Computed effects of sequence changes in a 70-residue minibinder against a MarR family transcriptional regulator

The target was a MarR family transcriptional regulator from Oceanispirochaeta; the sequence shown may be one domain of it.

Target sequence: MQHYLIPHYFYRFHYLLMRDFKPACAEEYKLNRTQGKTLMVLRCKGSRTMSELVCDLNIEKGSMTTVVDHLISRKLALRKRDQKDRRRVIIDLTASGRALAEALVNEKNNHILKKLDQLGEERKESVNDFLTILRESIDIWETHSES

Starting binder sequence: SWAFFFYSDSYPEIKKMILQSLERLKQAAERAAREGAPDAEEWRAFYEKSRREIYRDLKEPDEAYREDQQ

This is the structural model for those sequences.
Amino acid sequence: MQHYLIPHYFYRFHYLLMRDFKPACAEEYKLNRTQGKTLMVLRCKGSRTMSELVCDLNIEKGSMTTVVDHLISRKLALRKRDQKDRRRVIIDLTASGRALAEALVNEKNNHILKKLDQLGEERKESVNDFLTILRESIDIWETHSES
Amino acid sequence: SWAFFFYSDSYPEIKKMILQSLERLKQAAERAAREGAPDAEEWRAFYEKSRREIYRDLKEPDEAYREDQQ
């Protein structure tokens, strides 16, 4: 019966884990949520085209353009030509943008650890065991997908 | 709040998946009742509880998503 609730449980767990996340650096820079997510995606995946960012963020192209223009106006991102294909325009982080993205990631990780600590040590160990099982399940299913 | 920031701007698609799984649970409960399964009442009760929990739990994210779109 519970397997019908897997989409709900995963979504609800992540939602409650992150619902009260308030990064101080985002408030200092007056970043909205989509702007902050864009910085973190660029940090994680490197430079991206607008089309790639639209897919990464799953928002409309016009909205993505507005976000990117705001980040550029704040000197957190820049447009440049792709060295491999000079017809392609890519978005990349500035030094300031990378520093801010790193600060956001560090605050996120600290917040997650704090939330897990609220569960108590026994439940934290159970979460770790679950994450191990989740990783093993992913490996099994990826192997079957290849066969 | 920043809660919506980290679980996807694809909230409508995520909500759709949650409600589709609830619909499949409803169909499984209805099938158990039609077939006279010995656990048919357990299936029905689990569906009704799950339905109430999901709709309750979706209220805040729905509102947060709507506000984020303004």
């Amino acid at each position: 019966m519970q397997h019908y609730l897997i989409p709900h449980y995963f979504y609800r767990f992540h939602y409650l884990l992150m619902r009260d996340f308030k990064p101080a650096c985002a408030e200092e820079y007056k970043l909205n949520r989509t702007q902050g997510k864009t910085l973190m995606v660029l940090r994680c995946k490197g430079s991206r085209t607008m089309s790639e960012l639209v897919c990464d963020l799953n928002i409309e192209k016009g909205s993505m353009t507005t976000v990117v223009d705001h980040l550029i106006s704040r000197k957190l991102a820049l447009r440049k030509r792709d060295q491999k294909d000079r017809r392609r325009v890519i978005i990349d982080l500035t030094a300031s943008g990378r520093a801010l993205a790193e600060a956001l990631v560090n605050e996120k990780n600290n917040h997650i650890l704090k939330k897990l600590d609220q569960l108590g040590e026994e439940r934290k160990e159970s979460v770790n065991d679950f994450l191990t099982i989740l990783r093993e399940s992913i490996d099994i299913w990826e192997t079957h997908s290849e066969s | 709040s920043w809660a919506f920031f980290f679980y996807s701007d694809s909230y409508p698609e995520i909500k759709k998946m949650i409600l589709q799984s609830l619909e499949r649970l409803k169909q499984a409960a209805e099938r158990a009742a039609r077939e006279g399964a010995p656990d048919a009442e357990e299936w029905r009760a689990f569906y009704e509880k799950s339905r109430r929990e999901i709709y309750r739990d979706l209220k805040e994210p729905d509102e947060a998503y709507r506000e984020d779109q303004q």

Nothing here was measured: the structures are computed, and the effect of each swap was inferred from how a structure prediction model scored the interface.

1. The first variant carried p.Pro61Gly, in the binder's second helix. Pro61 had packed against Tyr11 and Tyr15 of the target. The swap was predicted to be advantageous, and Gly61 was carried forward into the running best. Gly61 itself kept only a marginal contact with target Tyr11. Around it, binder Glu60 added a salt bridge to target Arg12 and Ala64 came to rest on target Tyr15, while binder Asp57 lost its packing on His8 and a backbone hydrogen bond to Arg12. A plausible reason is that removing the bulky, rigid proline let its neighbors settle differently.

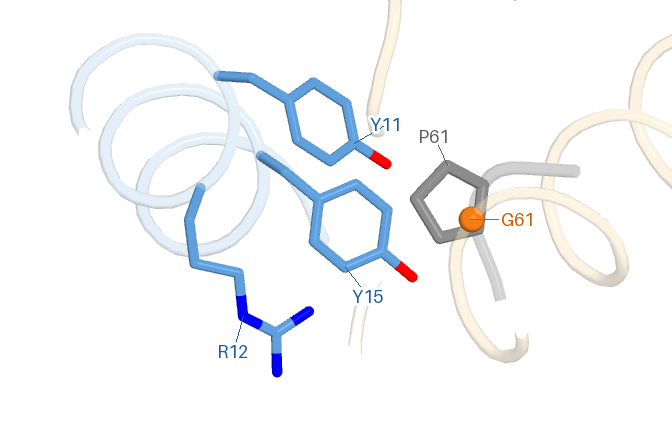
Close-up of p.Pro61Gly, with the old side chain in gray, the new one in orange and target residues Tyr11, Arg12 and Tyr15 in blue. Each close-up shows one of several predicted models, with close polar atoms joined by dashes; a bond that most other predictions lack is treated as absent in the text.

2. This variant paired p.Tyr7Leu, in the binder's N-terminal loop, with p.Arg24Glu, in its first helix. Tyr7 had packed on target His14 and made a backbone hydrogen bond to target Lys37; Arg24 had lain against target Tyr4. Predicted binding was essentially unchanged, so neither swap was kept. Leu7 packed on target Tyr11 and His14, and Glu24 still lay against Tyr4. Binder Phe5 gained contacts with Met18 and Lys108, and binder Ser8 a hydrogen bond to Lys37. Leucine is also hydrophobic, which may be why it could stand in for tyrosine.

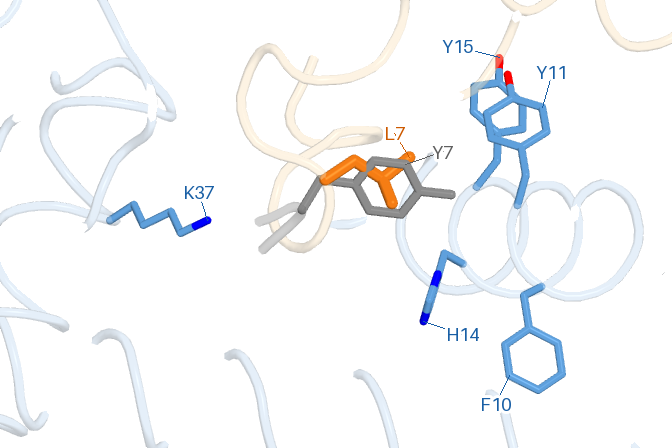
Close-up of p.Tyr7Leu with target residues Phe10, Tyr11, His14, Tyr15 and Lys37.

3. Here p.Arg24Glu was combined with p.Trp43Leu, in the second helix. In the running best, Arg24 packed on target Tyr4, and Trp43 covered both Met1 and Tyr4 of the target. The pair was predicted to be tolerated, with no clear gain or loss, and the running best stood. Glu24 stayed against Tyr4, whereas Leu43 reached only Met1. The smaller side chain probably covers less surface, yet that lost contact had no visible cost in this pairing.

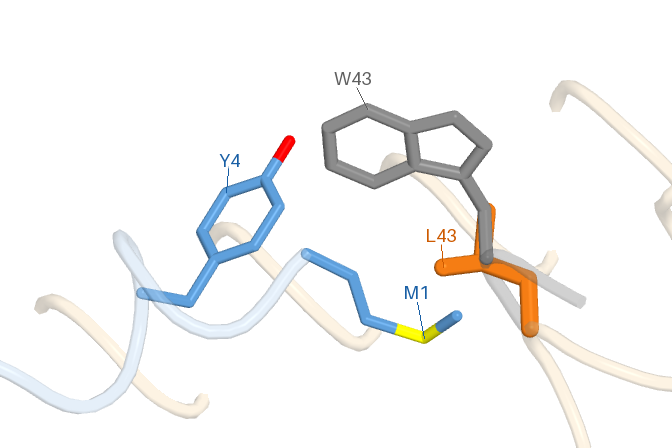
Close-up of p.Trp43Leu with target residues Met1 and Tyr4.

4. Two first-helix positions changed together: p.Ile18Pro and p.Ala28Glu. Ile18 had packed on Pro7, His8 and Tyr11 of the target, and Ala28 on Tyr4. The variant was predicted to bind worse than the running best and was set aside. Pro18 kept His8 and Tyr11 but lost Pro7, and Glu28 remained on Tyr4. Binder Ser21 and Ser50 also lost their packing on Pro7 and Leu5. Proline commonly disturbs helices, which may have contributed, but the two swaps were not separated.

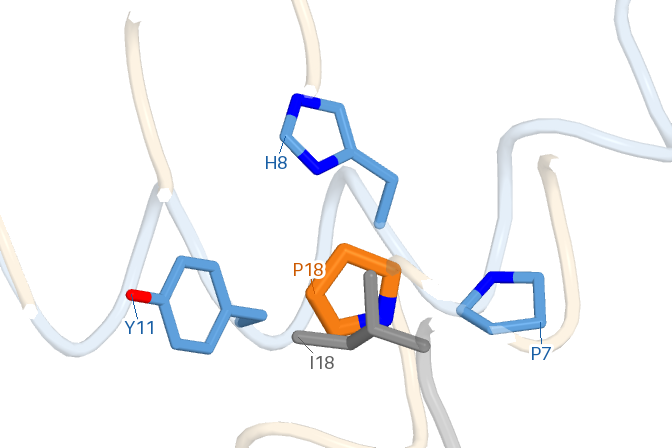
Close-up of p.Ile18Pro with target residues Pro7, His8 and Tyr11.

5. This variant tested p.Arg24Glu by itself. Arg24, on the first helix, packed against target Tyr4. Reversing its charge was predicted to be neutral, and arginine stayed in the running best. Glu24 occupied the same place against Tyr4, and binder Phe5 gained a backbone hydrogen bond to target Lys37. With no salt bridge at this position before or after, the sign of the charge probably matters little here.

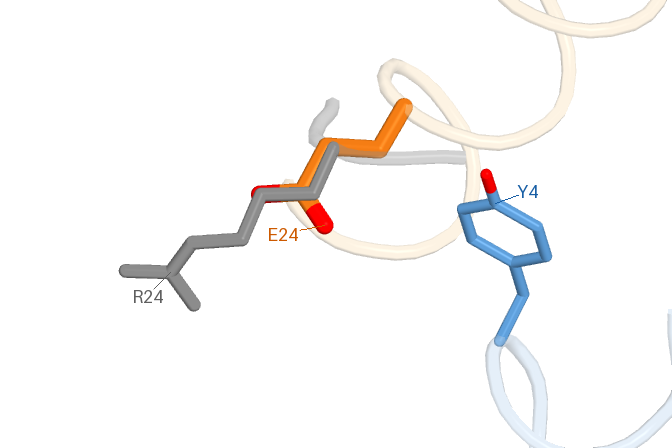
Close-up of p.Arg24Glu with target residue Tyr4.

6. The next pair was p.Phe6Leu, in the N-terminal loop, and p.Leu25Arg, in the first helix. Phe6 had packed on Met18 and Lys108 of the target, and Leu25 on Tyr4. Together they were predicted to be strongly damaging, and both were dropped. Leu6 touched His14 instead of its former partners; Arg25 still lay on Tyr4, but binder Arg24 and Ala28 no longer did. One likely factor is that leucine is smaller than phenylalanine and lacks its aromatic ring, though the charge introduced at position 25 could equally be responsible.

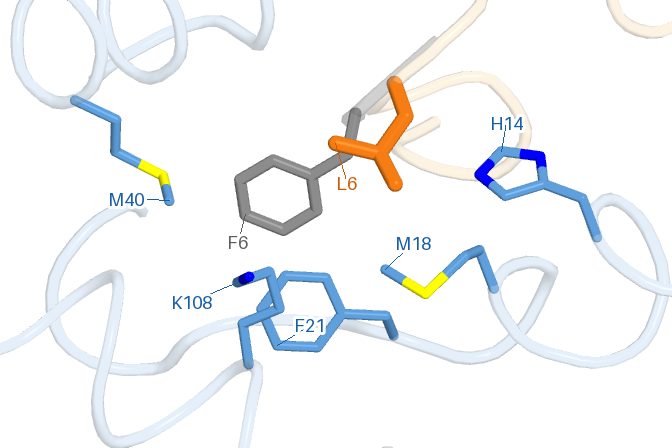
Close-up of p.Phe6Leu with target residues His14, Met18, Phe21, Met40 and Lys108.

7. The loop swap p.Tyr7Leu was then made alone. Tyr7 packed on target His14 and hydrogen-bonded through its backbone to target Lys37. No meaningful change in binding was predicted, and tyrosine was retained. Leu7 kept the His14 contact but not the backbone hydrogen bond, while binder Asp9 formed a salt bridge with the same Lys37. That new charge pairing may have offset the lost bond.

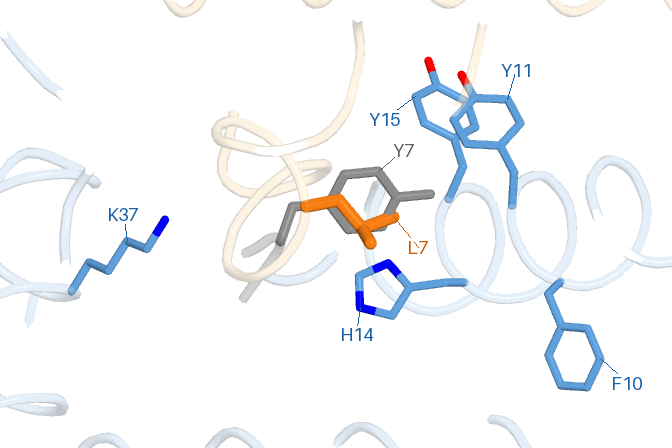
Close-up of p.Tyr7Leu, made alone, with target residues Phe10, Tyr11, His14, Tyr15 and Lys37.

8. Position 7 changed again in p.Tyr7Ile, this time alongside p.Ala28Gly near the end of the first helix. Tyr7 had its contacts with target His14 and Lys37, and Ala28 rested on target Tyr4. The variant was predicted to bind about as well as the running best, which was left unaltered. Ile7 packed on target Tyr11 and His14, and binder Phe6 also reached His14; Gly28 kept no lasting contact with the target. Ile7 is another hydrophobic side chain, which probably suits this spot, and the small contact from Ala28 seemed dispensable in this pairing.

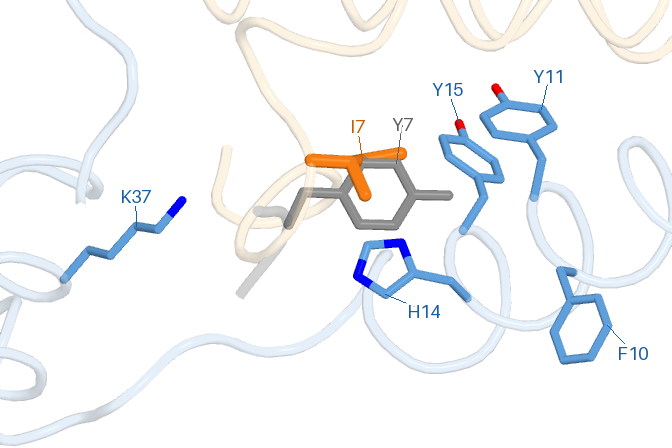
Close-up of p.Tyr7Ile with target residues Phe10, Tyr11, His14, Tyr15 and Lys37.

9. Two neighboring turns of the first helix were altered by p.Ile18Phe and p.Leu25Glu. Ile18 had packed on Pro7, His8 and Tyr11 of the target, and Leu25 on Tyr4. The variant was predicted to bind far more weakly, and neither swap was kept. The model could not place this binder reliably, so no new contacts can be described. A larger ring at position 18 or a charge at position 25 might be at fault; the pairing does not say which.

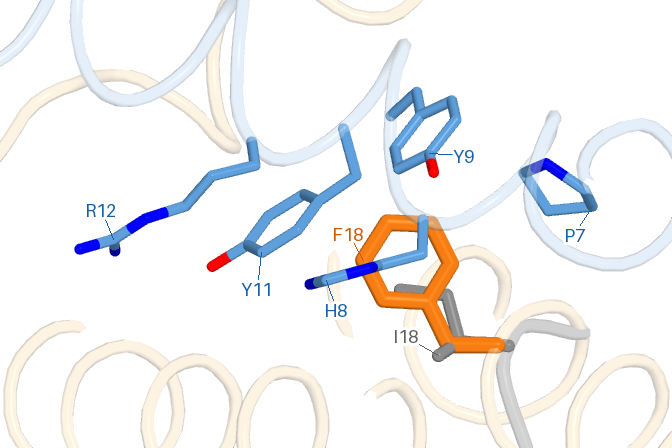
Close-up of p.Ile18Phe, the variant laid onto the earlier design's pose, with target residues Pro7, His8, Tyr9, Tyr11 and Arg12.

10. Next came p.Tyr7Trp in the loop together with p.Ala64Val in the second helix. Tyr7 packed on target His14 with a backbone hydrogen bond to Lys37, and Ala64 packed on target Tyr15. This pair was predicted to be tolerated, leaving the running best in place. Trp7 preserved both of the tyrosine's interactions, Val64 stayed on Tyr15, and binder Ser10 gained a hydrogen bond to target Asn58. Both replacements are larger but still able to pack, which fits the lack of change.

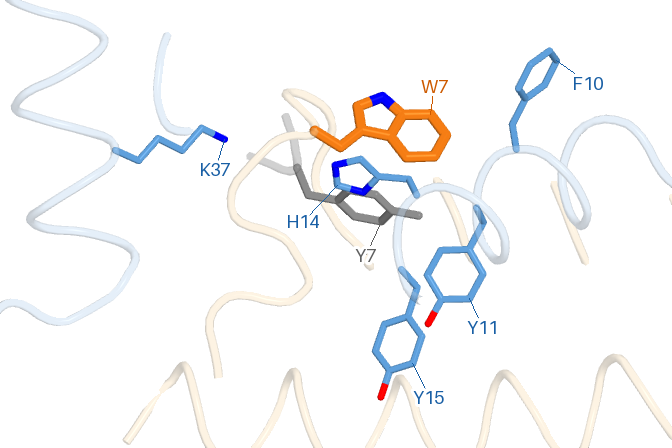
Close-up of p.Tyr7Trp with target residues Phe10, Tyr11, His14, Tyr15 and Lys37.

11. In this variant p.Ile18His was joined by p.Ile54Tyr, in the second helix. Ile18 contacted Pro7, His8 and Tyr11 of the target, and Ile54 also packed on His8. The two swaps were predicted to be severely damaging and went no further. No trustworthy placement emerged, so their new contacts are unknown. Both exchanged a compact hydrophobic side chain for a more polar ring, a plausible but unproven cause.

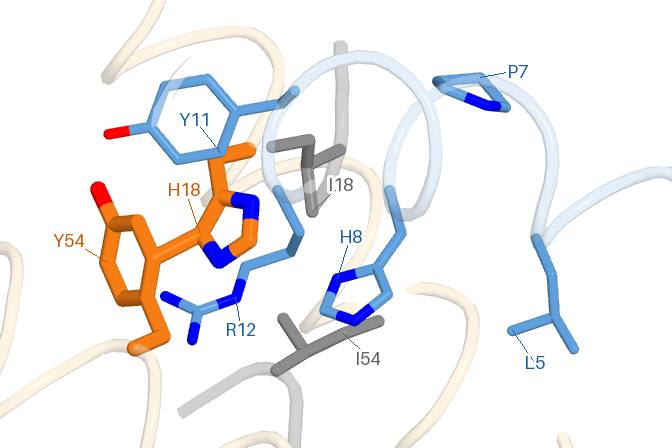
Close-up of p.Ile18His and p.Ile54Tyr with target residues Leu5, Pro7, His8, Tyr11 and Arg12.

12. The loop swap p.Ser8Asp was combined with p.Arg24Glu. Ser8 made only a slight contact with target Lys37, and Arg24 packed on Tyr4. The variant was predicted to bind more tightly, and both swaps entered the running best. Asp8 formed salt bridges with Arg33 and Lys37 and packed on Lys37 and Leu57, while Glu24 remained on Tyr4. Binder Phe5 also gained contacts with Met18 and Lys108 and a backbone hydrogen bond to Lys37. Since p.Arg24Glu had been neutral alone, the gain probably came mainly from the negative charge of Asp8 beside two basic residues, although p.Ser8Asp was not tested by itself.

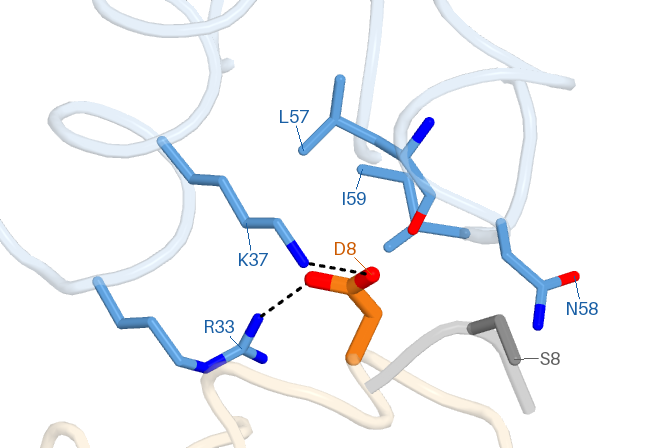
Close-up of p.Ser8Asp, the old binder laid onto the new pose, with target residues Arg33, Lys37, Leu57, Asn58 and Ile59.

13. Two recently carried residues were replaced through p.Glu24Tyr and p.Gly61Arg. Glu24 packed on target Tyr4, and Gly61 had little more than a marginal contact with target Tyr11. Predicted binding was much worse, so Glu24 and Gly61 stayed. The complex was not modelled with confidence, which leaves the new contacts undefined. Arginine is far bulkier than glycine and may not fit at position 61, but Tyr24 could also have contributed.

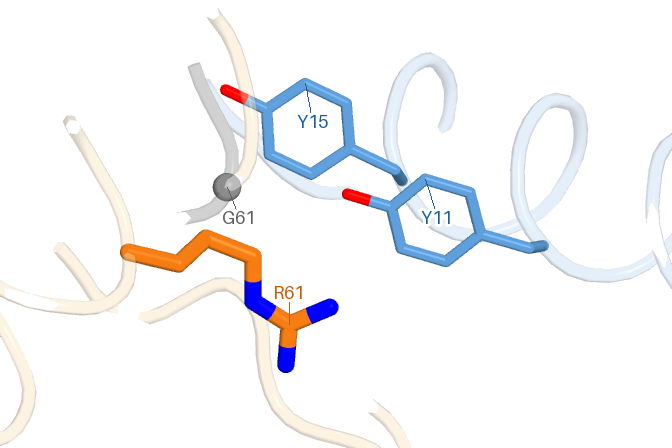
Close-up of p.Gly61Arg with target residues Tyr11 and Tyr15.

14. One swap in each helix made up the next variant: p.Ile18Trp and p.Phe46Asn. Ile18 packed on Pro7, His8 and Tyr11 of the target, and Phe46 on Met1, Gln2 and Leu5. Together they were predicted to be highly damaging, and the running best did not change. Again the model gave no dependable placement. Tryptophan is much larger than isoleucine, and asparagine is polar where phenylalanine was hydrophobic; either could be the reason.

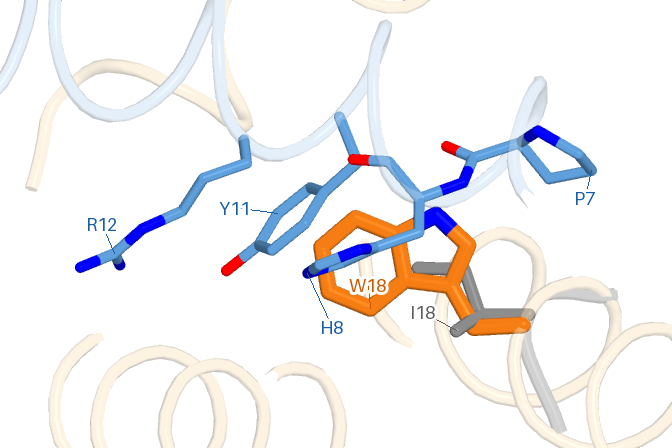
Close-up of p.Ile18Trp, the variant laid onto the earlier design's pose, with target residues Pro7, His8, Tyr11 and Arg12.

15. Here p.Ser10Leu, at the start of the first helix, accompanied p.Phe46Leu in the second. Ser10 had a hydrogen bond to target Asn58, and Phe46 packed on Met1, Gln2 and Leu5. The pair was predicted to be advantageous, and both leucines were carried forward. Leu10 packed on Asn58 in place of the hydrogen bond, and Leu46 touched only Met1. These contacts do not explain the improvement, and the swaps were not tested apart.

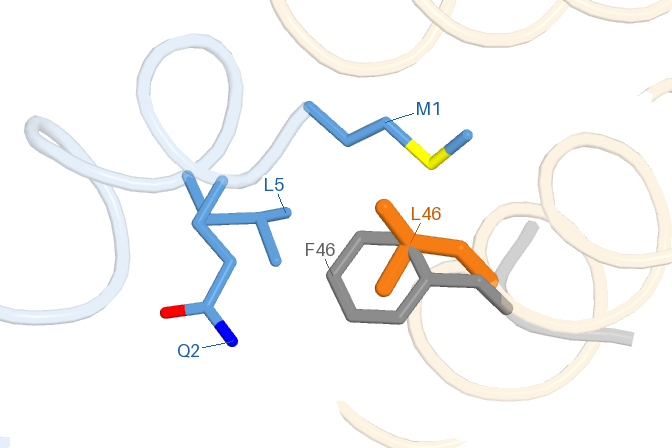
Close-up of p.Phe46Leu with target residues Met1, Gln2 and Leu5.

16. A single swap, p.Asp8Glu, lengthened the acidic side chain in the loop. Asp8 held salt bridges to Arg33 and Lys37 and packed on Lys37 and Leu57. The variant was predicted to bind far worse, so aspartate remained. Glu8 kept both salt bridges and even added a hydrogen bond to target Thr34, but it lost Leu57. Nearby, binder Phe4 lost Arg33, Phe6 lost Leu17, and the Tyr7 side chain lost its hydrogen bond to the backbone of Phe10. The extra length of glutamate may have disturbed the surrounding loop despite the matching charge.

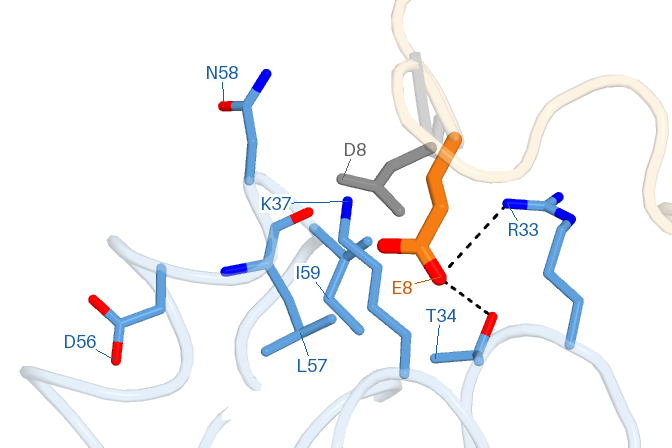
Close-up of p.Asp8Glu with target residues Arg33, Thr34, Lys37, Asp56, Leu57, Asn58 and Ile59.

17. This variant joined p.Ala3Val, in the loop, to p.Tyr11Glu, in the first helix. Ala3 packed on Tyr15 and Arg19 of the target, and binder Tyr11 packed on target Tyr11. The combination was predicted to be profoundly damaging and was rejected. The binder's pose shifted: Val3 had no lasting target contact, Glu11 hydrogen-bonded to Asn58, and binder Trp2 lost Phe21, Pro23 and Ala26. Exchanging an aromatic residue for a charged one may have weakened the packing at position 11, but the effect of Val3 cannot be separated.

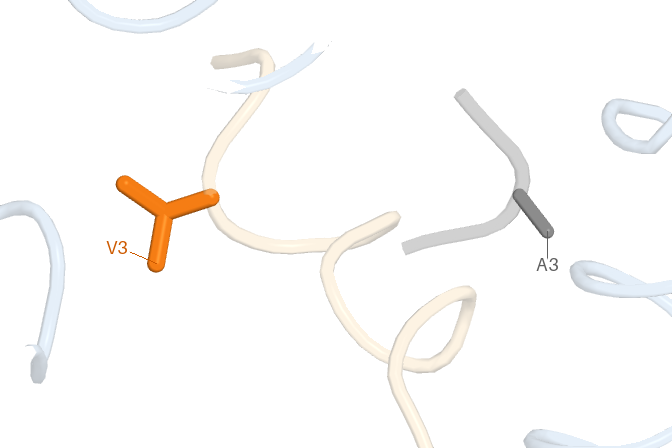
Close-up of p.Ala3Val, the old binder laid onto the new pose, with no target residue close enough to be drawn.

The last running best was the overall best. It combined p.Ser8Asp, p.Ser10Leu, p.Arg24Glu, p.Phe46Leu and p.Pro61Gly, and was predicted to bind far better than the starting design.

Final binder sequence: SWAFFFYDDLYPEIKKMILQSLEELKQAAERAAREGAPDAEEWRALYEKSRREIYRDLKEGDEAYREDQQ

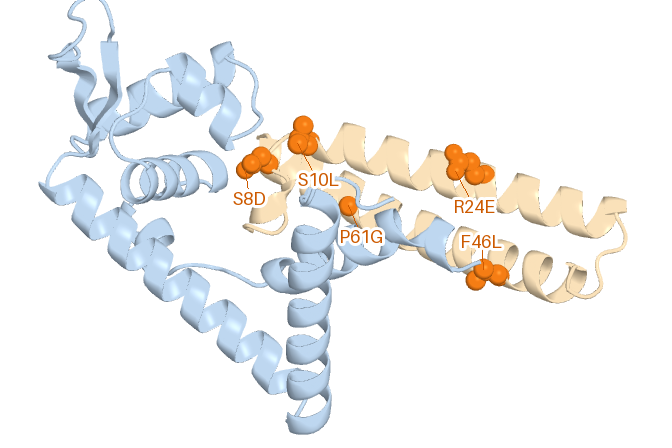
The whole final complex, with the target in pale blue, the binder in pale orange and the side chains that differ from the start shown as orange spheres.

What this target wants from a binder, as far as the predictions go, is a hydrophobic surface with acidic residues placed against its basic ones. The clearest lesson is at position 8. The predictions favored aspartate, facing target Arg33 and Lys37, and strongly disfavored glutamate, so charge alone was not enough. Elsewhere in the final model, binder Asp9 and Asp68 paired with Arg33, Asp57 with Arg12, and Glu60 with Arg12 and Arg19; these acids were never varied, but they fit the same pattern.

In the first helix, the predictions favored keeping isoleucine at position 18, against Pro7, His8 and Tyr11 of the target. Proline, phenylalanine, histidine and tryptophan all appeared in poorer variants, though always with a second swap. Leucine at position 25 deserves similar caution, since both charged replacements came in strongly damaging pairs. Position 24, also beside target Tyr4, accepted either arginine or glutamate.

Position 7 was permissive, with tyrosine, leucine, isoleucine and tryptophan all giving similar predictions, so a sizeable hydrophobic side chain seems sufficient. Binder Trp2 had the broadest packing in the final model, spanning Phe21 to Gly36 and Leu104, and is a sensible residue to preserve, though it was never swapped. In the second helix, glycine was favored over proline at position 61, and arginine there is best avoided, with the doubt that it was tested only alongside Tyr24. Leucine was acceptable at position 46 within an improved pair, while asparagine appeared only in a damaging one.